The target is a bacterial DUF4760 domain-containing protein.

Target sequence: MTLENVASTLALLGIGGLLGTYFRILWERKNSALLQKQEFKEVRYKCVIILLLAYLDFEKSKTHLHRQGRENINTLQDLEDELLTEWNNMILFASEEVLFAMKQFLKNPSYEKFIHIAINMRKDLWGGSISLKSILKMNTD

Starting nanobody, numbered sequentially along the chain: EVQLVESGGGLVQAGGSLRLSCVASGIKFDDSILAWYRQPPGNERDWVATIAGDFTAYADSVKGRFTVSRDNAKNTLYLQMNSLEPEDTATYYCWDLFNDIWGQGTLVTVSS

This is the structural model for those sequences.
């Protein structure tokens, strides 16, 4: 019993060591790929948020857009066309909730809908949640 | 660890001005999307202003009176409040959208 327990423990440590190394490598590869996807999404989402904020106050934002190299955006329609292009590109990676929220914003823009987009972007990036009722109620009053 | 700390609140007469600060630590401030919210006594939090890069948006109630800005070298978000009214009395919070982090708030009281 003691010798068999020692042998079982050594086998478990050996198998556990190989399995532990195997699962650590899989975990690191999965996490590396997930981190790259999240970094890509975060950069894209932050760019989209800038365009959405610019849409909400276009005349103030136009000069800033030009300074960022978007000199082709001279009217609100140009900005809307840019946002539609971004929406189409986002089909490749964005969650359905983000895509839907952006479509609702483009129909009838408002800060409340901008926040709804941002909340869904955060959920897509990190899975955590803010109380949507709390945030939306703060904005709708 | 991500932290936001507001300061600059106090008592001010109607028509006066006040500048709030929000110092951030533990975040990549240059890329942050930051907002000011306020909670009037006995009421829910109301949005005030949002900033991302150089782009800003304001609630209608504060447009033309309030200016949000940032100093990336100091990791600090500012709210310049001018032409203050008693209805601006509230606890003001800064919020980091992507980290979902709130500061503790700073009380602004505007007397008539």

All structures and effects on binding described here are computed rather than measured.

## Design 1: F55W and N99T

Q: What happens with F55W in the binder's CDR2 and N99T in its CDR3?

A: Predicted affinity decreases sharply, and the starting nanobody remains the current lead. Binder Phe55 sits among target Ile50, Ala54, Ser61, His64, Leu65 and Gln68, whereas Asn99 only grazes target Arg122. Tryptophan may overfill that pocket, but the variant cannot be placed reliably, so the cause is uncertain.

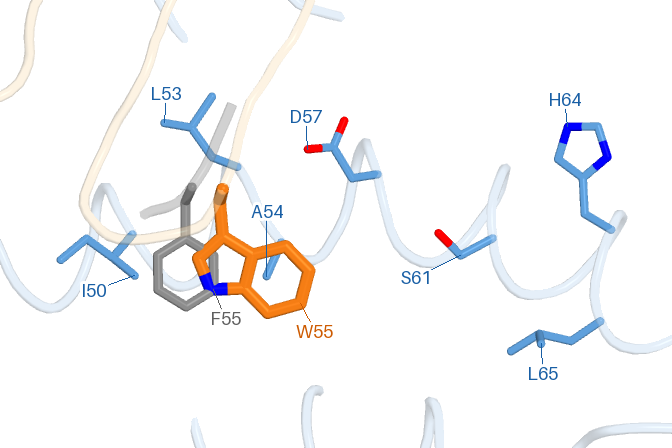
F55W, with the old side chain gray, the new one orange, and target residues including Ile50, His64 and Leu65 blue. Here and below, any dashes link polar atoms that lie close in one sampled model; a bond that most other predictions lack is treated as absent in the text.

## Design 2: L97Y and F98Y

Q: How do two neighboring tyrosines in CDR3, L97Y and F98Y, fare?

A: They come out far behind in the prediction. Binder Leu97 rests on target Ala118, and Phe98 lies against target Lys46, Ile49, Leu125 and Trp126. Added bulk and hydroxyl groups may suit this largely nonpolar surface poorly, though there is no dependable structure to confirm it.

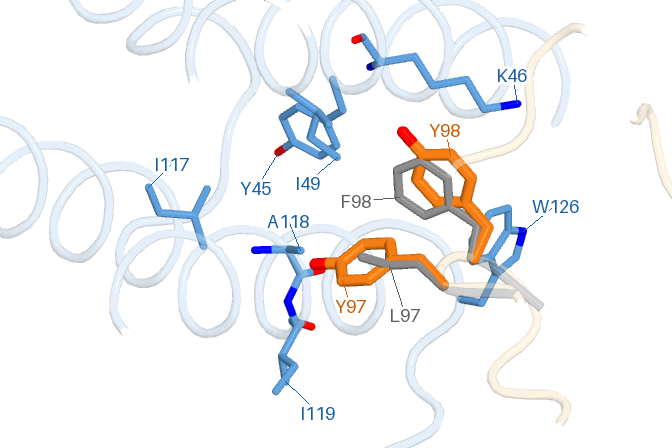
L97Y and F98Y laid onto the earlier design's pose, near target Lys46, Ile49, Ala118 and Trp126.

## Design 3: L97M and D100Y

Q: What about L97M with D100Y in the same loop?

A: The pair is predicted to be harmful. It alters the leucine on target Ala118 and the aspartate beside target Arg122 and Ile130. Losing a negative charge near arginine could matter, but the new binding geometry is too uncertain to say.

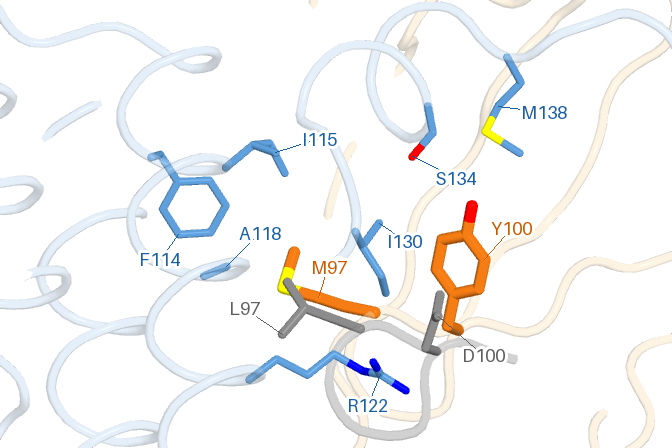
L97M and D100Y with target Ala118, Arg122 and Ile130.

## Design 4: Y58L and F98W

Q: What follows from Y58L in CDR2 together with F98W in CDR3?

A: The modelled interaction gets stronger, and both edits enter the current lead. Binder Trp98 keeps the packing against target Lys46, Ile49, Leu125 and Trp126, and lies against Arg122, where Phe98 made a backbone hydrogen bond. Binder residue 58 only brushes target Lys60 either way. The broader ring is a plausible explanation, although the edits are not separated.

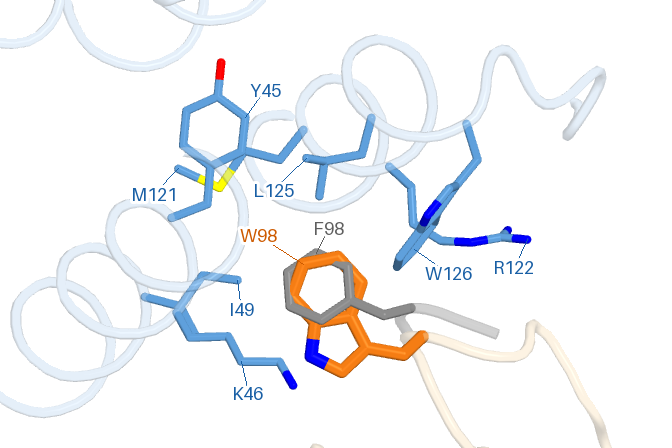
F98W among target Lys46, Ile49, Arg122, Leu125 and Trp126.

## Design 5: D54E and A57V

Q: D54E and A57V each enlarge a CDR2 side chain. What is the effect?

A: Predicted affinity increases, and both are carried forward. Binder Asp54 simply rested on target His64; the longer Glu54 also hydrogen-bonds to it and reaches target Arg67 for a salt bridge. Binder Val57 extends alanine's contact with target Leu53 to Leu56. Either change could contribute.

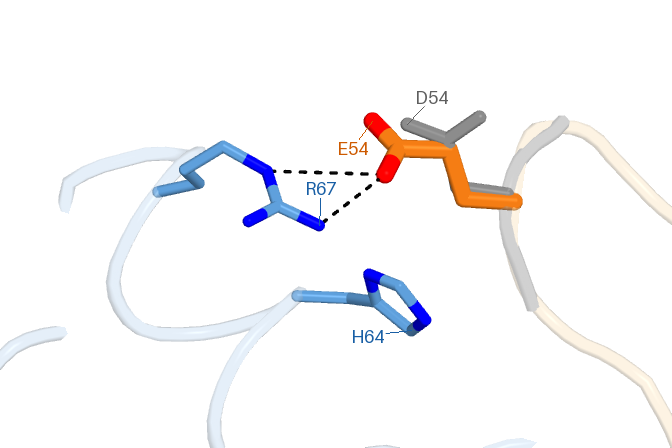
D54E beside target His64 and Arg67.

## Design 6: V57A

Q: What if V57A restores the alanine while Glu54 stays?

A: The modelled interaction gets weaker, so valine stays. Binder Ala57 still touches target Leu53 but falls short of Leu56. This isolates a contribution from valine, probably through better coverage of the two leucines.

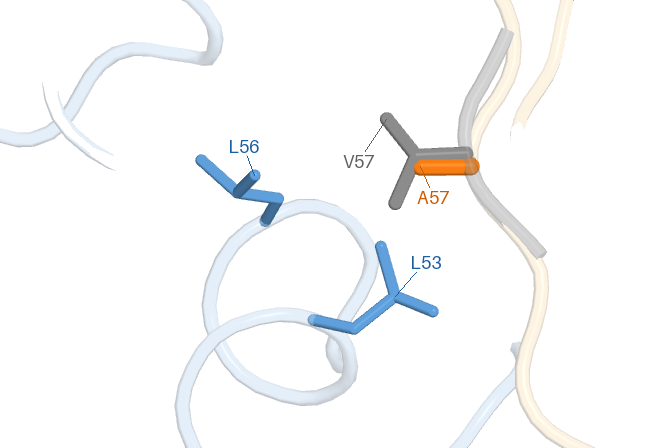
V57A next to target Leu53 and Leu56.

## Design 7: D100T

Q: How does the binder respond to D100T in CDR3?

A: This edit is expected to reduce affinity. In the current lead, Asp100 forms a salt bridge with target Arg122. Threonine touches both Arg122 and Ile130 of the target but carries no charge, and the extra packing apparently does not make up for that.

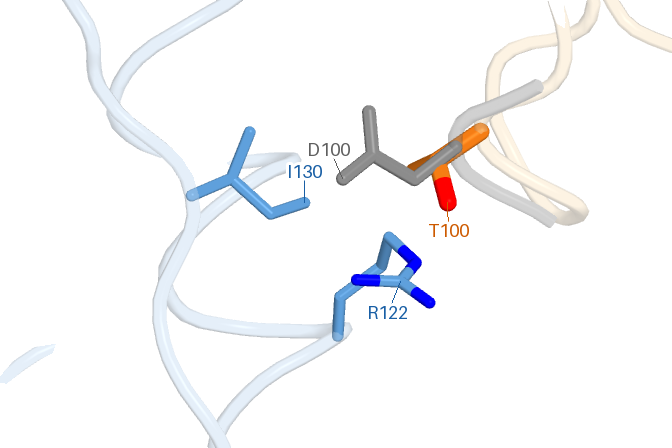
D100T with target Arg122 and Ile130.

## Design 8: D31E

Q: What does lengthening an acidic CDR1 side chain with D31E do?

A: Predicted affinity is about unchanged, and the edit is not kept. Binder Asp31 scarcely reaches target Lys46, while Glu31 forms a salt bridge with it. The cost of ordering and desolvating flexible charged groups may offset the attraction.

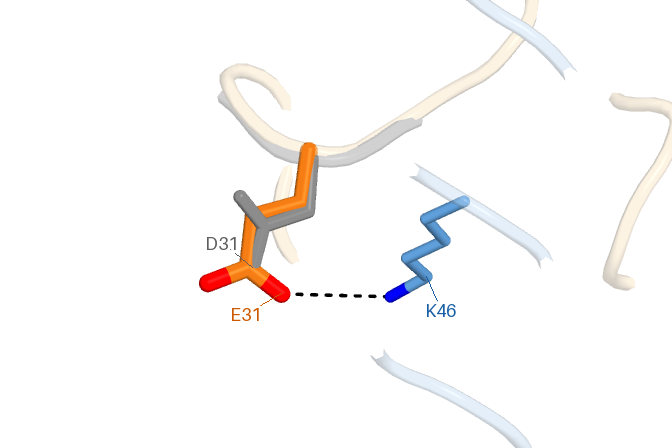
D31E beside target Lys46.

## Design 9: F55Y

Q: F55Y adds a hydroxyl to the CDR2 ring. How does it compare?

A: It is predicted to be harmless but brings no gain, so Phe55 stays. Tyrosine occupies the same pocket and adds hydrogen bonds to target Gln68 and the backbone of His64 and Leu65. These may merely replace bonds to water.

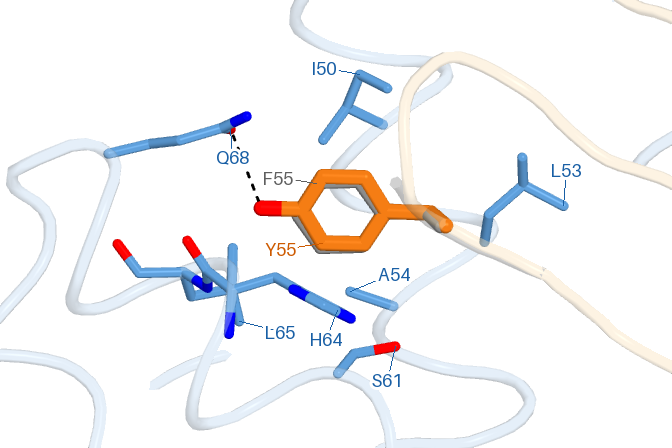
F55Y among target Ile50, Ala54, His64, Leu65 and Gln68.

## Design 10: F55D and V57A

Q: Where does the combination of F55D and V57A land?

A: Far behind the current lead in the prediction. Binder Asp55 touches target Leu53 and Ala54 and hydrogen-bonds to Ser61, but gives up the ring's contacts with Ile50, His64, Leu65 and Gln68. Binder Ala57 hardly reaches target Leu53. The loss exceeds that of V57A alone, suggesting that a small charged group is a poor substitute for the ring.

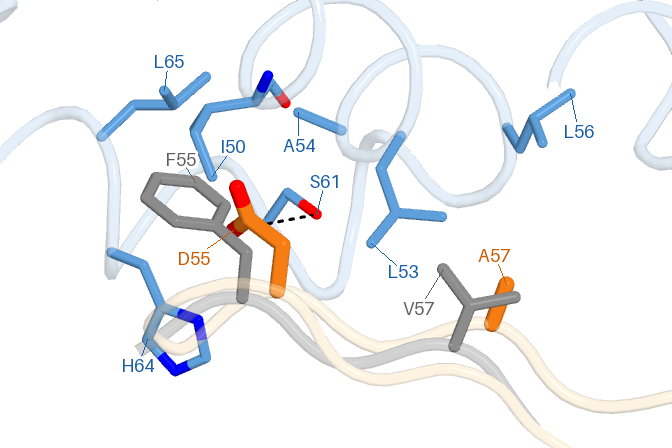
F55D and V57A with target Ile50, Leu53, Leu56, Ser61 and His64.

## Design 11: F55Y and D100V

Q: And if F55Y is paired with D100V?

A: Predicted affinity decreases. Binder Tyr55 retains the pocket contacts and hydrogen-bonds to target Gln68, while Val100 touches target Arg122 and Ile130 without the salt bridge. Since F55Y alone is neutral, D100V is the likelier cause, in agreement with D100T.

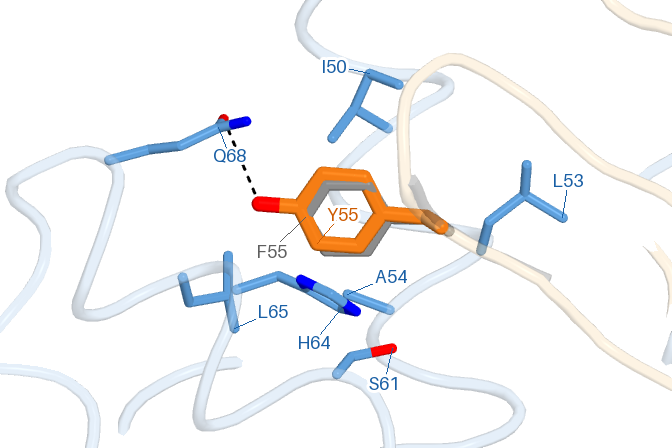
F55Y surrounded by target Ile50, Ser61, His64 and Gln68.

## Design 12: W98V

Q: What comes of exchanging a CDR3 ring for a branched side chain with W98V?

A: The exchange is predicted to be harmful. In the current lead, Trp98 spans target Tyr45, Lys46, Met121, Arg122, Leu125 and Trp126. Valine makes only a backbone hydrogen bond to Arg122, so this site seems to need reach as well as hydrophobicity.

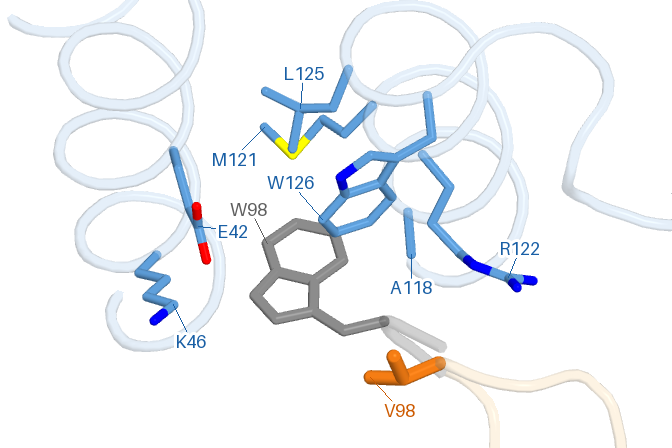
W98V with target Lys46, Met121, Arg122, Leu125 and Trp126.

## Design 13: A35V and W95P

Q: How do A35V in CDR1 and W95P in CDR3 affect the complex?

A: The modelled interaction gets much weaker. Binder Ala35 lightly touches target Tyr111, and Trp95 leans on target Ile115. Proline removes the aromatic surface and could distort the base of the loop, while valine could crowd its neighbors. No trustworthy arrangement emerges to distinguish these possibilities.

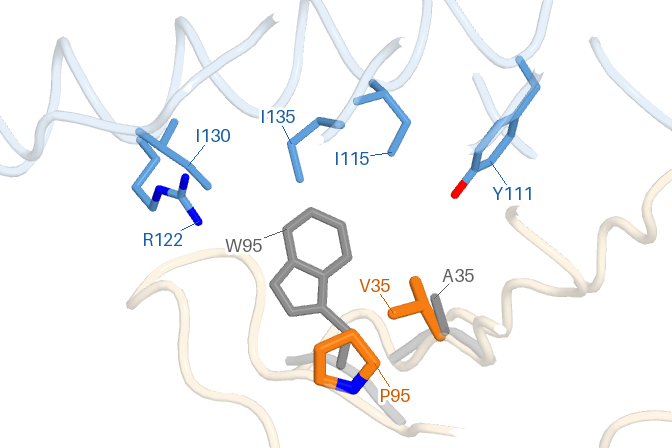
A35V and W95P laid onto the earlier design's pose, near target Tyr111, Ile115 and Ile135.

## Design 14: I33L

Q: I33L moves a side-chain branch in CDR1. What is the result?

A: It comes out ahead in the prediction and becomes the current lead. Binder Leu33 keeps the contact with target Ile49 and also reaches Phe114, probably because its shape fits this hydrophobic patch better. Other contacts shift too: binder Tyr37 meets target Ile135 and Asp31 settles against target Lys46, while Trp98 and Asp100 lose their packing with target Leu125 and Arg122, respectively.

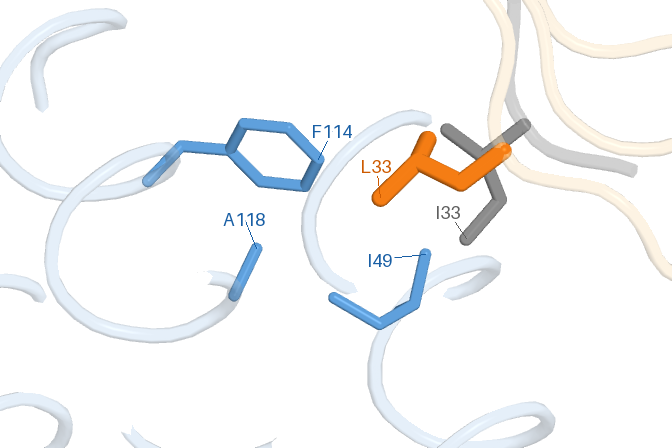
I33L with target Ile49, Phe114 and Ala118.

## Design 15: V57F and L97G

Q: What if V57F adds bulk to CDR2 while L97G takes it from CDR3?

A: Together they are expected to reduce affinity. Binder Phe57 keeps target Leu53 and Leu56 and adds Asp57 and Tyr111. Binder Gly97 retains its backbone hydrogen bond to target Arg122 but loses Ala118. Nearby, Trp98 lets go of target Arg122, and Trp95 of target Ile130. A loosened CDR3 could explain this, but neither edit is tested alone.

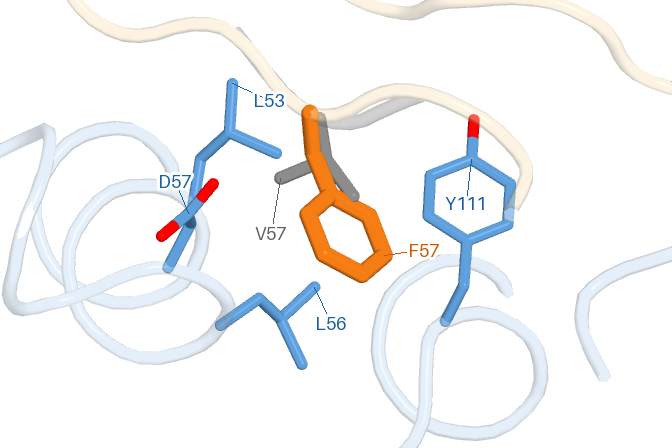
V57F beside target Leu53, Leu56, Asp57 and Tyr111.

## Design 16: F29V and V57A

Q: How does F29V in CDR1 play out alongside V57A?

A: Predicted affinity decreases steeply. Binder Ala57 again loses target Leu56, while residue 29 has no consistent target contact in either form, so direct contacts do not explain the size of the drop. Phe29 may support the loop's shape, which would fit binder Asp31 losing its packing against target Lys46.

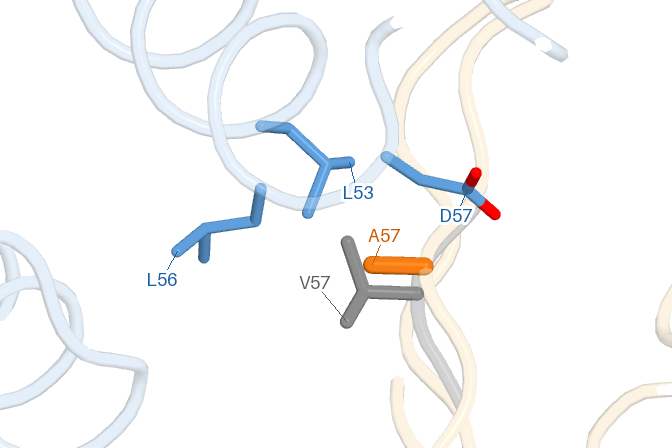
V57A with target Leu53, Leu56 and Asp57.

## Design 17: L33I and W98R

Q: What do L33I and W98R do in combination?

A: They come out behind in the prediction. Binder Arg98 gains a salt bridge with target Glu42 and keeps the Trp126 contact and the backbone bond to Arg122, but loses packing against Lys46, Ile49, Met121 and Arg122. Binder Ile33 gives up target Phe114. Because L33I undoes an earlier gain, arginine's own effect is unclear.

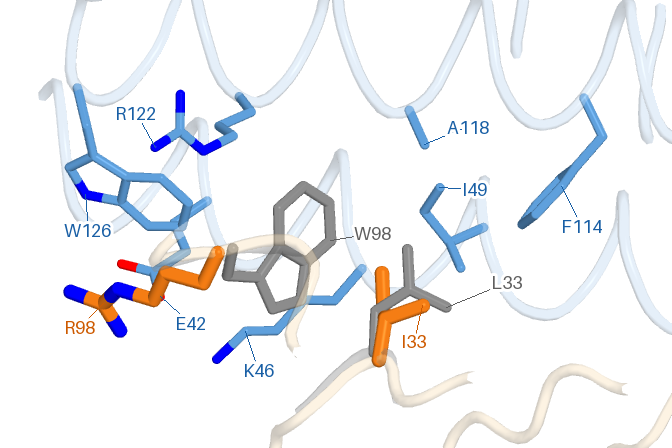
L33I and W98R among target Glu42, Ile49, Phe114, Arg122 and Trp126.

## Design 18: D31S

Q: What happens when D31S removes a charge from CDR1?

A: The modelled interaction stays about the same, and the current lead keeps Asp31. That aspartate now forms a salt bridge with target Lys46 but also lies near the like-charged Glu42. Serine touches and hydrogen-bonds to Lys46, so losing an attraction and a repulsion together may cancel out.

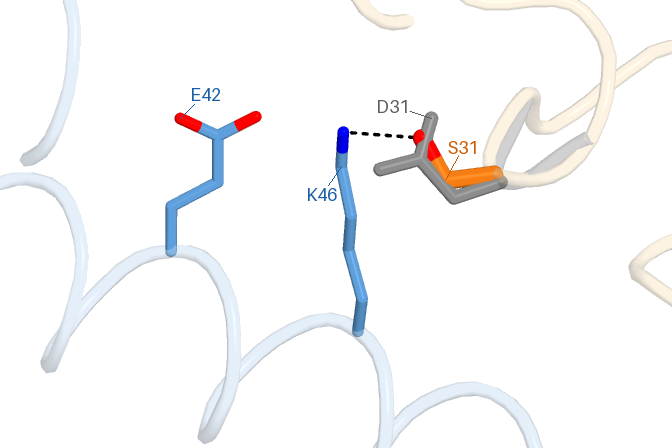
D31S with target Glu42 and Lys46.

## What this target wants

The best design overall is design 14, which carries I33L, D54E, A57V, Y58L and F98W. It comes out far ahead of the start in the prediction, with a confidently modelled interface.

Final sequence: EVQLVESGGGLVQAGGSLRLSCVASGIKFDDSLLAWYRQPPGNERDWVATIAGEFTVLADSVKGRFTVSRDNAKNTLYLQMNSLEPEDTATYYCWDLWNDIWGQGTLVTVSS

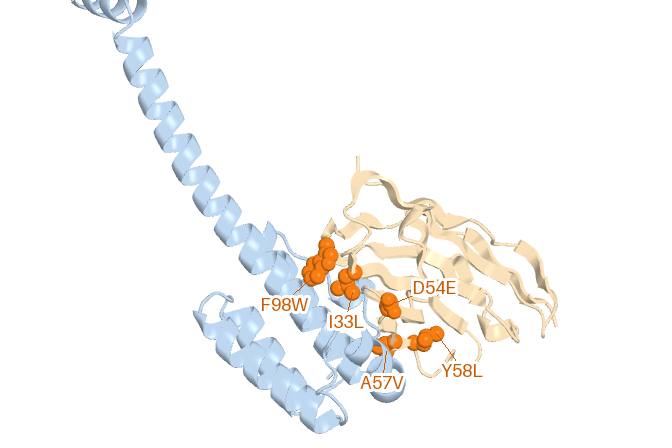
The whole final complex, with the target pale blue, the binder pale orange and the side chains that differ from the start as orange spheres.

The predictions favor well-fitted hydrophobic side chains against the target's helices. In CDR2, that means phenylalanine or tyrosine at 55, in the pocket around target Ile50, His64 and Leu65, and valine rather than alanine at 57, over target Leu53 and Leu56. In CDR1, they favor leucine at 33, bridging target Ile49 and Phe114. In CDR3, they favor a broad tryptophan at 98, reaching from target Lys46 to Trp126.

Among polar positions, aspartate is preferred at binder 100, although its salt bridge to target Arg122 is absent from the final model. Binder Glu54 suits target His64 and Arg67, but its benefit is never isolated, and position 31 accepts aspartate, glutamate or serine. Binder Trp47 and Thr50 hydrogen-bond to target Tyr111, and Thr56 to target Lys60, but these positions are untested.

The predictions argue against shrinking binder residues 57 or 98, or removing the charge at 100. On the weaker evidence of paired edits, they also discourage aspartate or tryptophan at 55 and replacing Phe29, Trp95 or Leu97. An added hydrogen bond or salt bridge does not by itself ensure higher predicted affinity.